Nanobody substitutions against a bacterial acyl-CoA dehydrogenase family protein

The surface that the nanobody covers on this target, a bacterial acyl-CoA dehydrogenase family protein, is mostly helical, with a short stretch of loop. It mixes arginines and acidic residues with aliphatic side chains and tyrosine rings. All structures and binding effects described here are computed, and none has been checked by experiment.

Target sequence: MTVLDHFRPTVAAAALGLARRALDESLTRTRTRTVQGAPLADLQMVQGHLADMALDIDAAALLTYRAAWAKDQGAPRITREAAMAKLHATEAAQRVIDQAVQLHGGDGVRRGSVVESLYRDIRALRIYEGASDVQRVVIARSL

Starting nanobody (VHH): QVQLQESGGGLVQPGGSLRLSCAASGTDVSRNAMGWYRQAPGKERELVASILTIGDTDYAESVEGRFTISRDNVKNTLYLQMNSLKPEDTAMYYCRDFWYGSWGQGTQVTVSS

Co-folded model of the target and the binder:
Amino acid sequence: MTVLDHFRPTVAAAALGLARRALDESLTRTRTRTVQGAPLADLQMVQGHLADMALDIDAAALLTYRAAWAKDQGAPRITREAAMAKLHATEAAQRVIDQAVQLHGGDGVRRGSVVESLYRDIRALRIYEGASDVQRVVIARSL
Amino acid sequence: QVQLQESGGGLVQPGGSLRLSCAASGTDVSRNAMGWYRQAPGKERELVASILTIGDTDYAESVEGRFTISRDNVKNTLYLQMNSLKPEDTAMYYCRDFWYGSWGQGTQVTVSS
Repeated sequence: MTVLDHFRPTVAAAALGLARRALDESLTRTRTRTVQGAPLADLQMVQGHLADMALDIDAAALLTYRAAWAKDQGAPRITREAAMAKLHATEAAQRVIDQAVQLHGGDGVRRGSVVESLYRDIRALRIYEGASDVQRVVIARSL
Repeated sequence: QVQLQESGGGLVQPGGSLRLSCAASGTDVSRNAMGWYRQAPGKERELVASILTIGDTDYAESVEGRFTISRDNVKNTLYLQMNSLKPEDTAMYYCRDFWYGSWGQGTQVTVSS
């Protein structure tokens, strides 16, 4: 979240941070757990899941940076950009964290684990300052 | 049953400091995301600070660098340290538990110039 520290008060930036942590935990997990003598990360199905997670994170980062950048440049209105960033980042983070839980198996639902904590936190962020449907209405009105 | 009780509000001069407390029961402040909101007269309630279960904190731009959210897991209490207070910080301040969605009753902060 280093770049985003200058644009802090956005739910989108927080969701991006949770998603990045979930991917980091999943990379560690899949590189250290083995099947048939090789890391889980070597399985093409696992590689596909990790790629989808990284893609969701990059897309969310771009929208979040666009919103923050527009605000820093003094744009008179960033309502559409902020709503898109919040909506996409929180939904993408939910998908990334769900996948992280799956990649962790039973450990991913263990009370107090990092991935379980990320799951609880993304729920909070999805309701901060309006639900996803509210953000969709905001976007639609701005078209 | 979740109960949140705010305290520590009051009247303070500009530039002064206050520390708000939110004593919680029925929820564990260390295991749920928690936040502080404020509502000035005639305005909507706004989130000013949050702390996630993983420890990350976030702040509204208007209070960044002046407010600090923290928690005491032994006392099961959420805090908001407010420094360099300004008249625009005048509001009713509310504690919220994001997992259960519960609100406290609020504590008034008044910054008089």

Residues are numbered sequentially along each chain, without an antibody numbering scheme. In the starting model, R31 and N32 of the binder's CDR1 face target R111, E116 and R120. CDR2 residues L52, T53 and I54 gather around target D121, while F98 and W99 of CDR3 lie against target R120, R123, A124, I127 and Y128. Each mutant is made from and compared with the template, the best design so far, which at first is the starting nanobody.

1. S50→T with T53→R, both in CDR2, is expected to hurt binding greatly. In the template, S50 rests against target Y128, and T53 hydrogen-bonds to target D121 and the backbone of S117. The mutant cannot be placed reliably on the target, so its contacts are unknown. Arginine may be too long for the threonine site, or the extra methyl at position 50 may crowd its surroundings, but the two effects cannot be separated.

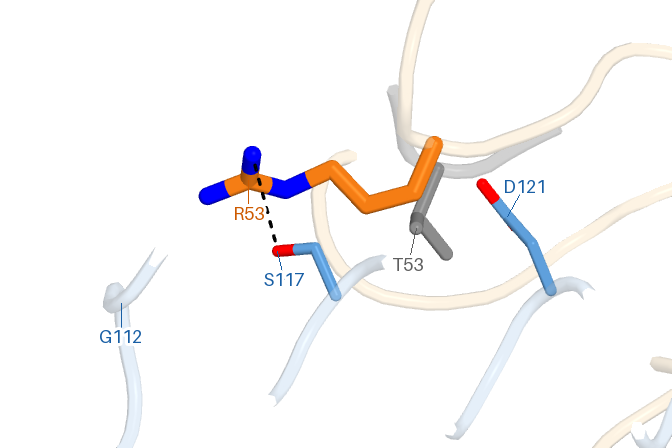
T53→R near target G112, S117 and D121, with the old side chain gray, the new one orange and target residues blue. The close-ups each come from a single predicted structure, whose polar contacts are dashed; the discussion ignores those that don't recur across predictions.

2. With S50→G and I54→V, the modelled interaction gets stronger. Glycine only grazes target Y128, where serine packed. Valine keeps the hydrogen bond from its backbone to target D121 but gives up isoleucine's packing against L18 and L118. Lost contacts do not explain a gain, though smaller side chains might let CDR2 settle more comfortably. This mutant does not show which substitution is responsible, and both enter the template.

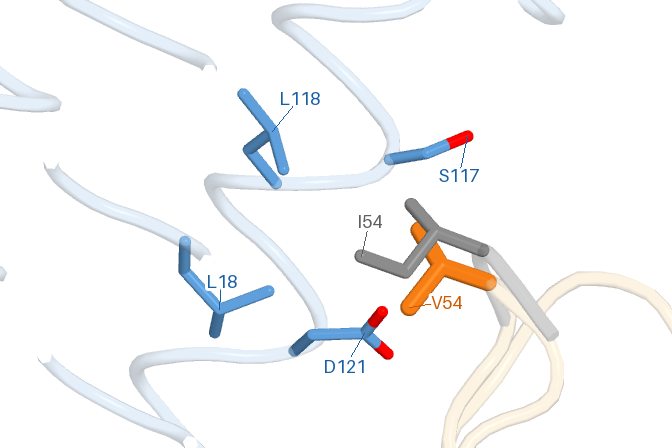
I54→V beside target L18, S117, L118 and D121.

3. T53→S is predicted to be harmless, but brings no gain. Serine retains both the backbone and side-chain hydrogen bonds to target D121 and loses only the packing against it. This suggests that the hydroxyl, a good partner for a carboxylate, matters more than threonine's methyl group. The template keeps T53.

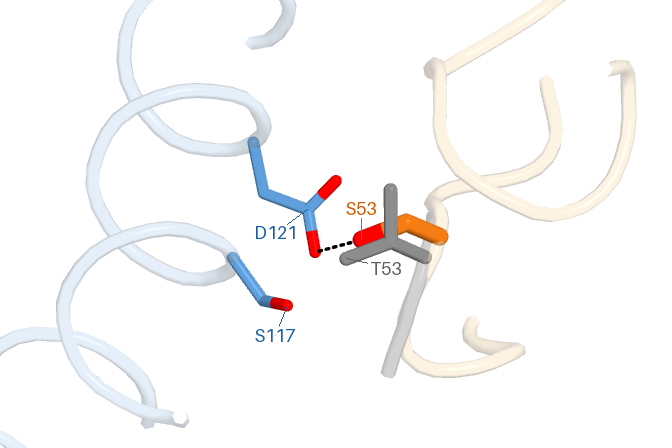
T53→S with target S117 and D121.

4. R96→Q, in CDR3, is computed to be strongly unfavorable. The arginine makes only glancing contact with target I127, yet without it the model finds no dependable binding arrangement. So slight a contact does not account for the loss. R96 may instead support the shape of CDR3, and it stays in the template.

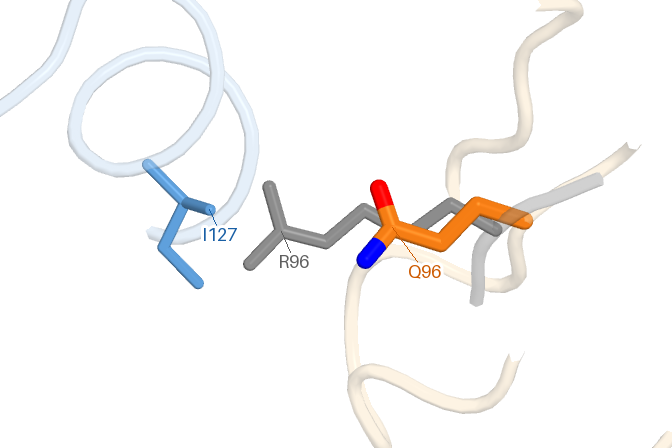
R96→Q next to target I127.

5. F98→L is predicted to be very harmful. This CDR3 phenylalanine packs against target A124, I127 and Y128, a hydrophobic patch spanning about one helical turn. With leucine, the binder's position becomes uncertain. Hydrophobic character alone seems insufficient, and the patch probably needs the reach and flat face of the ring. F98 is retained.

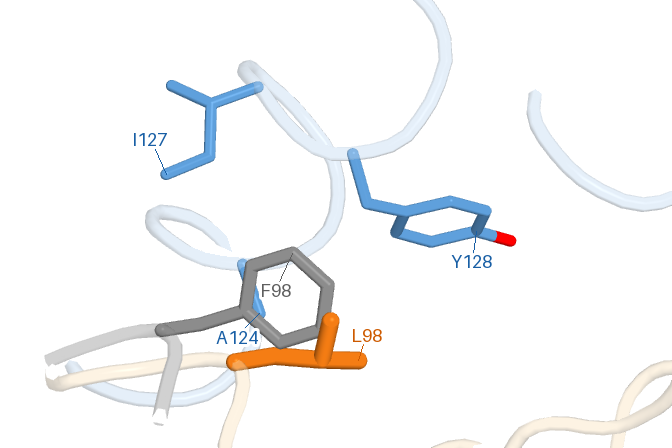
F98→L against target A124, I127 and Y128.

6. Y59→Q, in CDR2, leaves the modelled interaction about the same. Tyrosine has no consistent partner on the target, and glutamine merely brushes target F7. Binder E61 gains packing against target H6, without evident benefit. Position 59 appears peripheral, and the substitution is not carried forward.

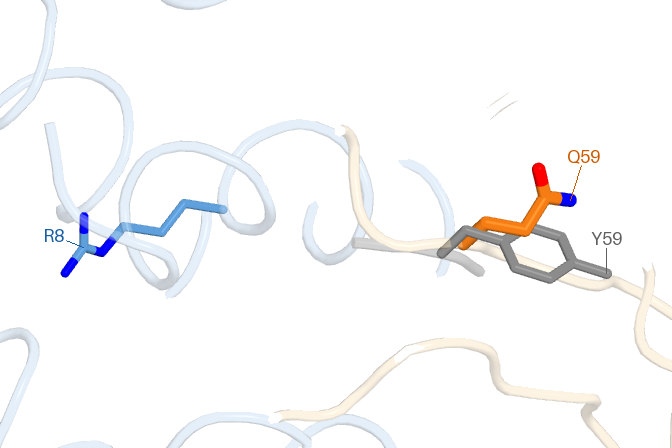
Y59→Q shown with target R8.

7. D58→N, also in CDR2, is expected to help. The aspartate lies against target Y128 but holds its negative charge close to target E129. Asparagine, nearly the same shape and neutral, preserves the packing without the pairing of like charges. Relief of repulsion is the likely reason for the gain, and N58 joins the template.

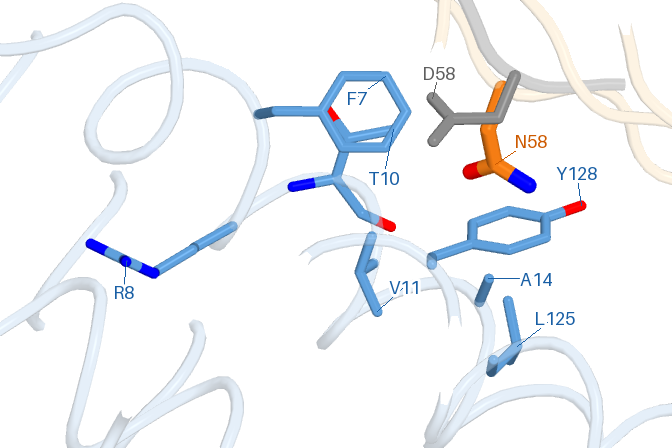
D58→N among target F7, R8, T10, V11, A14, L125 and Y128.

8. When N32→D and T53→H are combined, the modelled interaction gets weaker. In CDR1, D32 turns a hydrogen bond with target R120 into a salt bridge, while binder R31 now sits near that same positive charge. H53 packs against and hydrogen-bonds to target S117, but keeps only its backbone bond to D121. Losing the side-chain hold on D121 may outweigh the new contacts, although neither substitution is tested alone. Both are dropped.

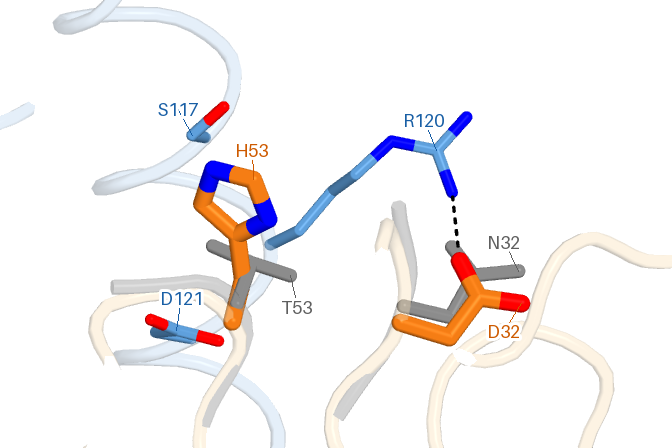
T53→H and N32→D with target S117, R120 and D121.

9. L52→Y is computed to be highly unfavorable. The template's CDR2 leucine nestles against target L18, D121 and L125, whereas the tyrosine mutant yields no trustworthy complex. A longer, rigid ring with a polar tip probably fits poorly where an aliphatic side chain meets the target's leucines. L52 remains.

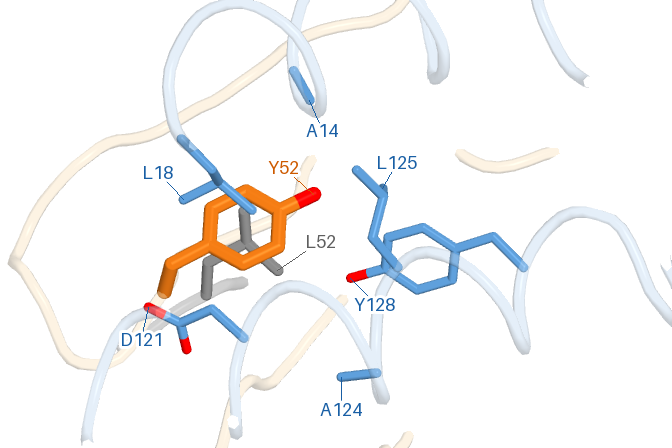
L52→Y among target A14, L18, D121, A124, L125 and Y128.

10. G50→S, which restores the starting residue, is expected to hurt. Either residue makes only marginal contact with target Y128, and the differences appear elsewhere. Binder T53 regains its hydrogen bond to the backbone of target S117, while binder N58 loses its packing against Y128. Even a small side chain here may alter how CDR2 sits. This single substitution supports a benefit from glycine itself, and G50 stays.

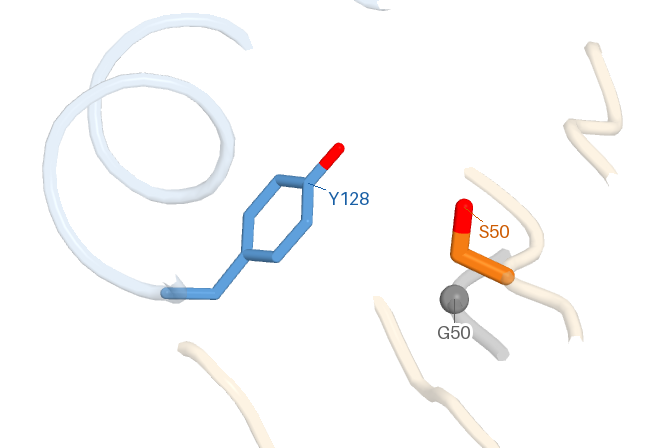
G50→S beside target Y128.

11. Y59→W together with W99→V is predicted to be severely harmful. Y59 has no stable target contact, but W99 in CDR3 spreads across target Y119, R120 and R123. The mutant has no well-defined placement. Loss of the indole is the likelier cause, since valine cannot cover a tyrosine and long arginine side chains in the same way, but a cost from W59 is not excluded. The template is unchanged.

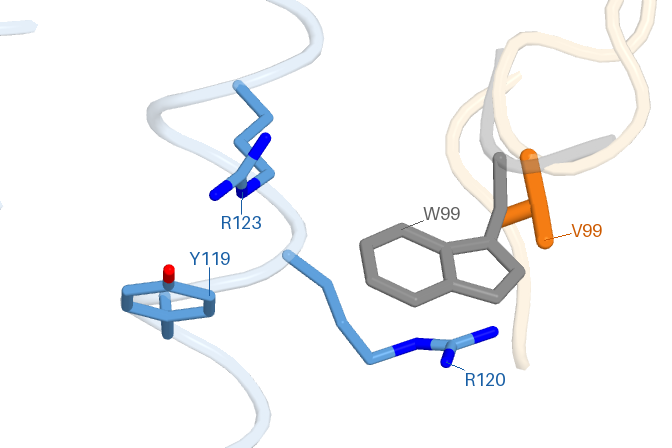
W99→V with target Y119, R120 and R123.

12. R31→D, in CDR1, is computed to be roughly neutral. Arginine only skims target R111, G112 and R120, while aspartate forms a salt bridge with R111. The charges now match, but a bridge at the rim may gain little over the interactions both groups already make with water. The template keeps R31.

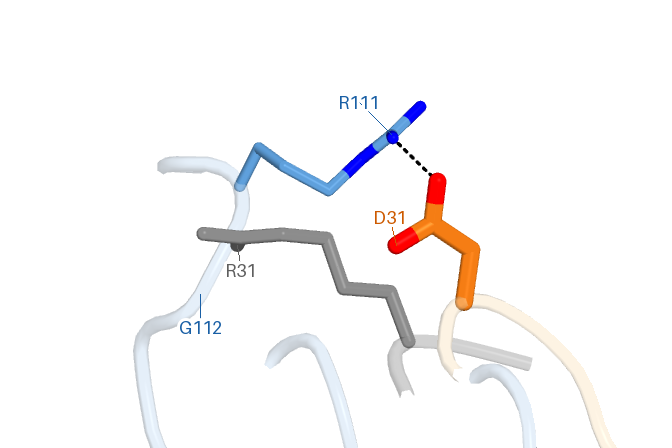
R31→D near target R111 and G112.

13. The pair R31→Y and V54→G is computed to be unfavorable. Replacing a loosely engaged arginine, Y31 packs against target R111, E116 and R120 and hydrogen-bonds to E116 and R120. Position 54, however, loses its backbone hydrogen bond to target D121 and scarcely reaches it. Glycine may make this part of CDR2 too flexible to hold that bond, though the separate effects are unknown. Neither substitution is kept.

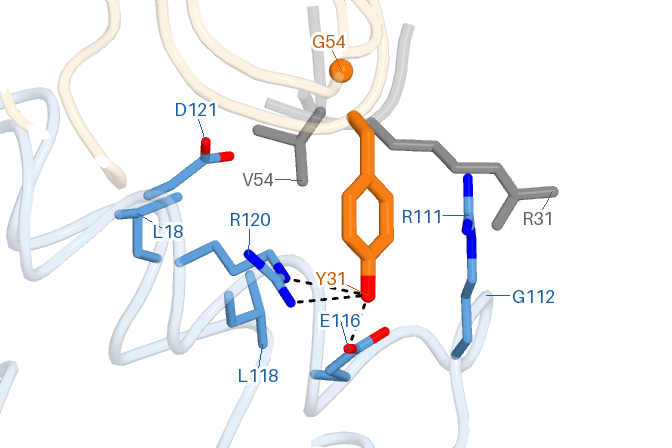
R31→Y and V54→G with target L18, R111, G112, E116, L118, R120 and D121.

14. Y59→F is expected to make little difference. The ring has no lasting contact with the target, with or without its hydroxyl. A salt bridge appears between binder R31 and target E116, but as in mutant 12, an ion pair from position 31 comes with no clear advantage. Y59 stays in the template.

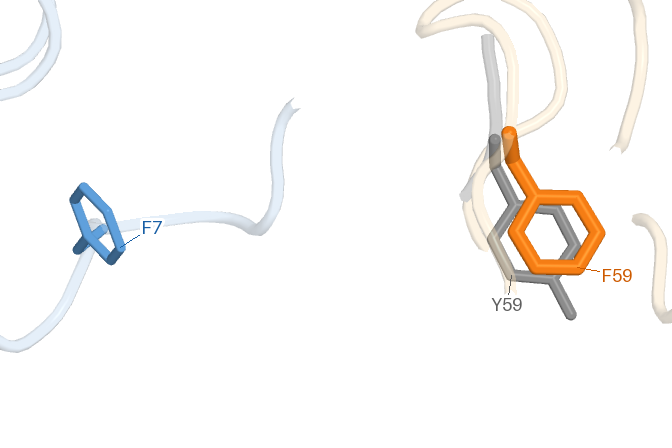
Y59→F shown with target F7.

15. D56→I, in CDR2, is predicted to be helpful. Aspartate has no regular contact with the target, whereas isoleucine packs against target A14. Alanine's methyl group offers nothing to a carboxylate but suits a branched hydrocarbon, so the gain plausibly comes from covering nonpolar surface. I56 is carried into the template.

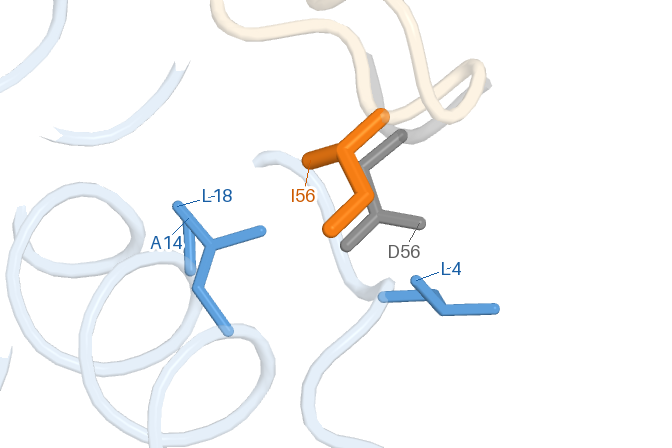
D56→I near target L4, A14 and L18.

16. With G50→Y, the modelled interaction gets much weaker. Where glycine only grazed target Y128, tyrosine packs against target F7, L125 and E129 and hydrogen-bonds to E129, but the whole binder shifts. Binder L47 and N58 leave Y128 for F7, and binder E61 loses its salt bridge with target R8, although T53 gains a bond to the backbone of target S117. The ring appears to make its contacts by displacing a better arrangement. G50 is kept.

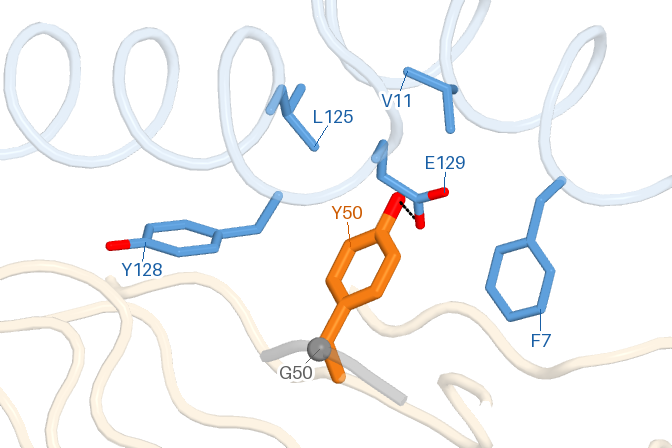
G50→Y among target F7, V11, L125, Y128 and E129.

The best design overall is mutant 15, which carries S50→G, I54→V, D56→I and D58→N, all in CDR2. Its predicted interaction is far stronger than that of the starting nanobody, and its interface is modelled with confidence.

Final sequence: QVQLQESGGGLVQPGGSLRLSCAASGTDVSRNAMGWYRQAPGKERELVAGILTVGITNYAESVEGRFTISRDNVKNTLYLQMNSLKPEDTAMYYCRDFWYGSWGQGTQVTVSS

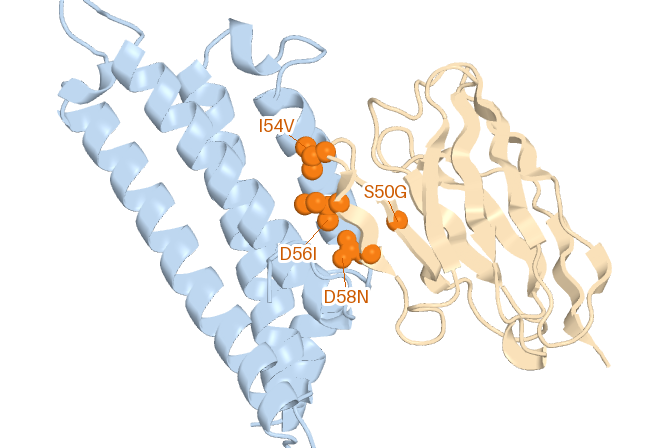
The whole final complex, with the target pale blue, the binder pale orange and side chains that differ from the start as orange spheres.

The predictions favor a binder that lays large aromatic side chains across the target's helical surface: F98 on target A124, I127 and Y128, and probably W99 on target Y119, R120 and R123. They also favor keeping binder R96, despite its minimal contact. Target D121 appears to be the polar anchor, held by a small hydroxyl residue at binder position 53, threonine or serine, and by the backbone of positions 53 and 54. Nearby, aliphatic side chains are preferred, with L52 against target L18 and L125 and I56 against target A14. Around target Y128, the preferred combination is glycine at position 50 and neutral asparagine at 58. Binder N32, L47 and E61 contact target R120, Y128 and R8 respectively, but their individual importance is untested.

The models argue against adding a side chain at position 50, tyrosine at 52, leucine at 98 and negative charge at 56 or 58. Large residues at 53, glycine at 54 and valine at 99 are also suspect, though each appears only in a double mutant. Positions 31 and 59 tolerate the single substitutions tried without gaining from them. New contacts are not enough in themselves, and the predictions favor those that leave the hold on target D121 and Y128 intact.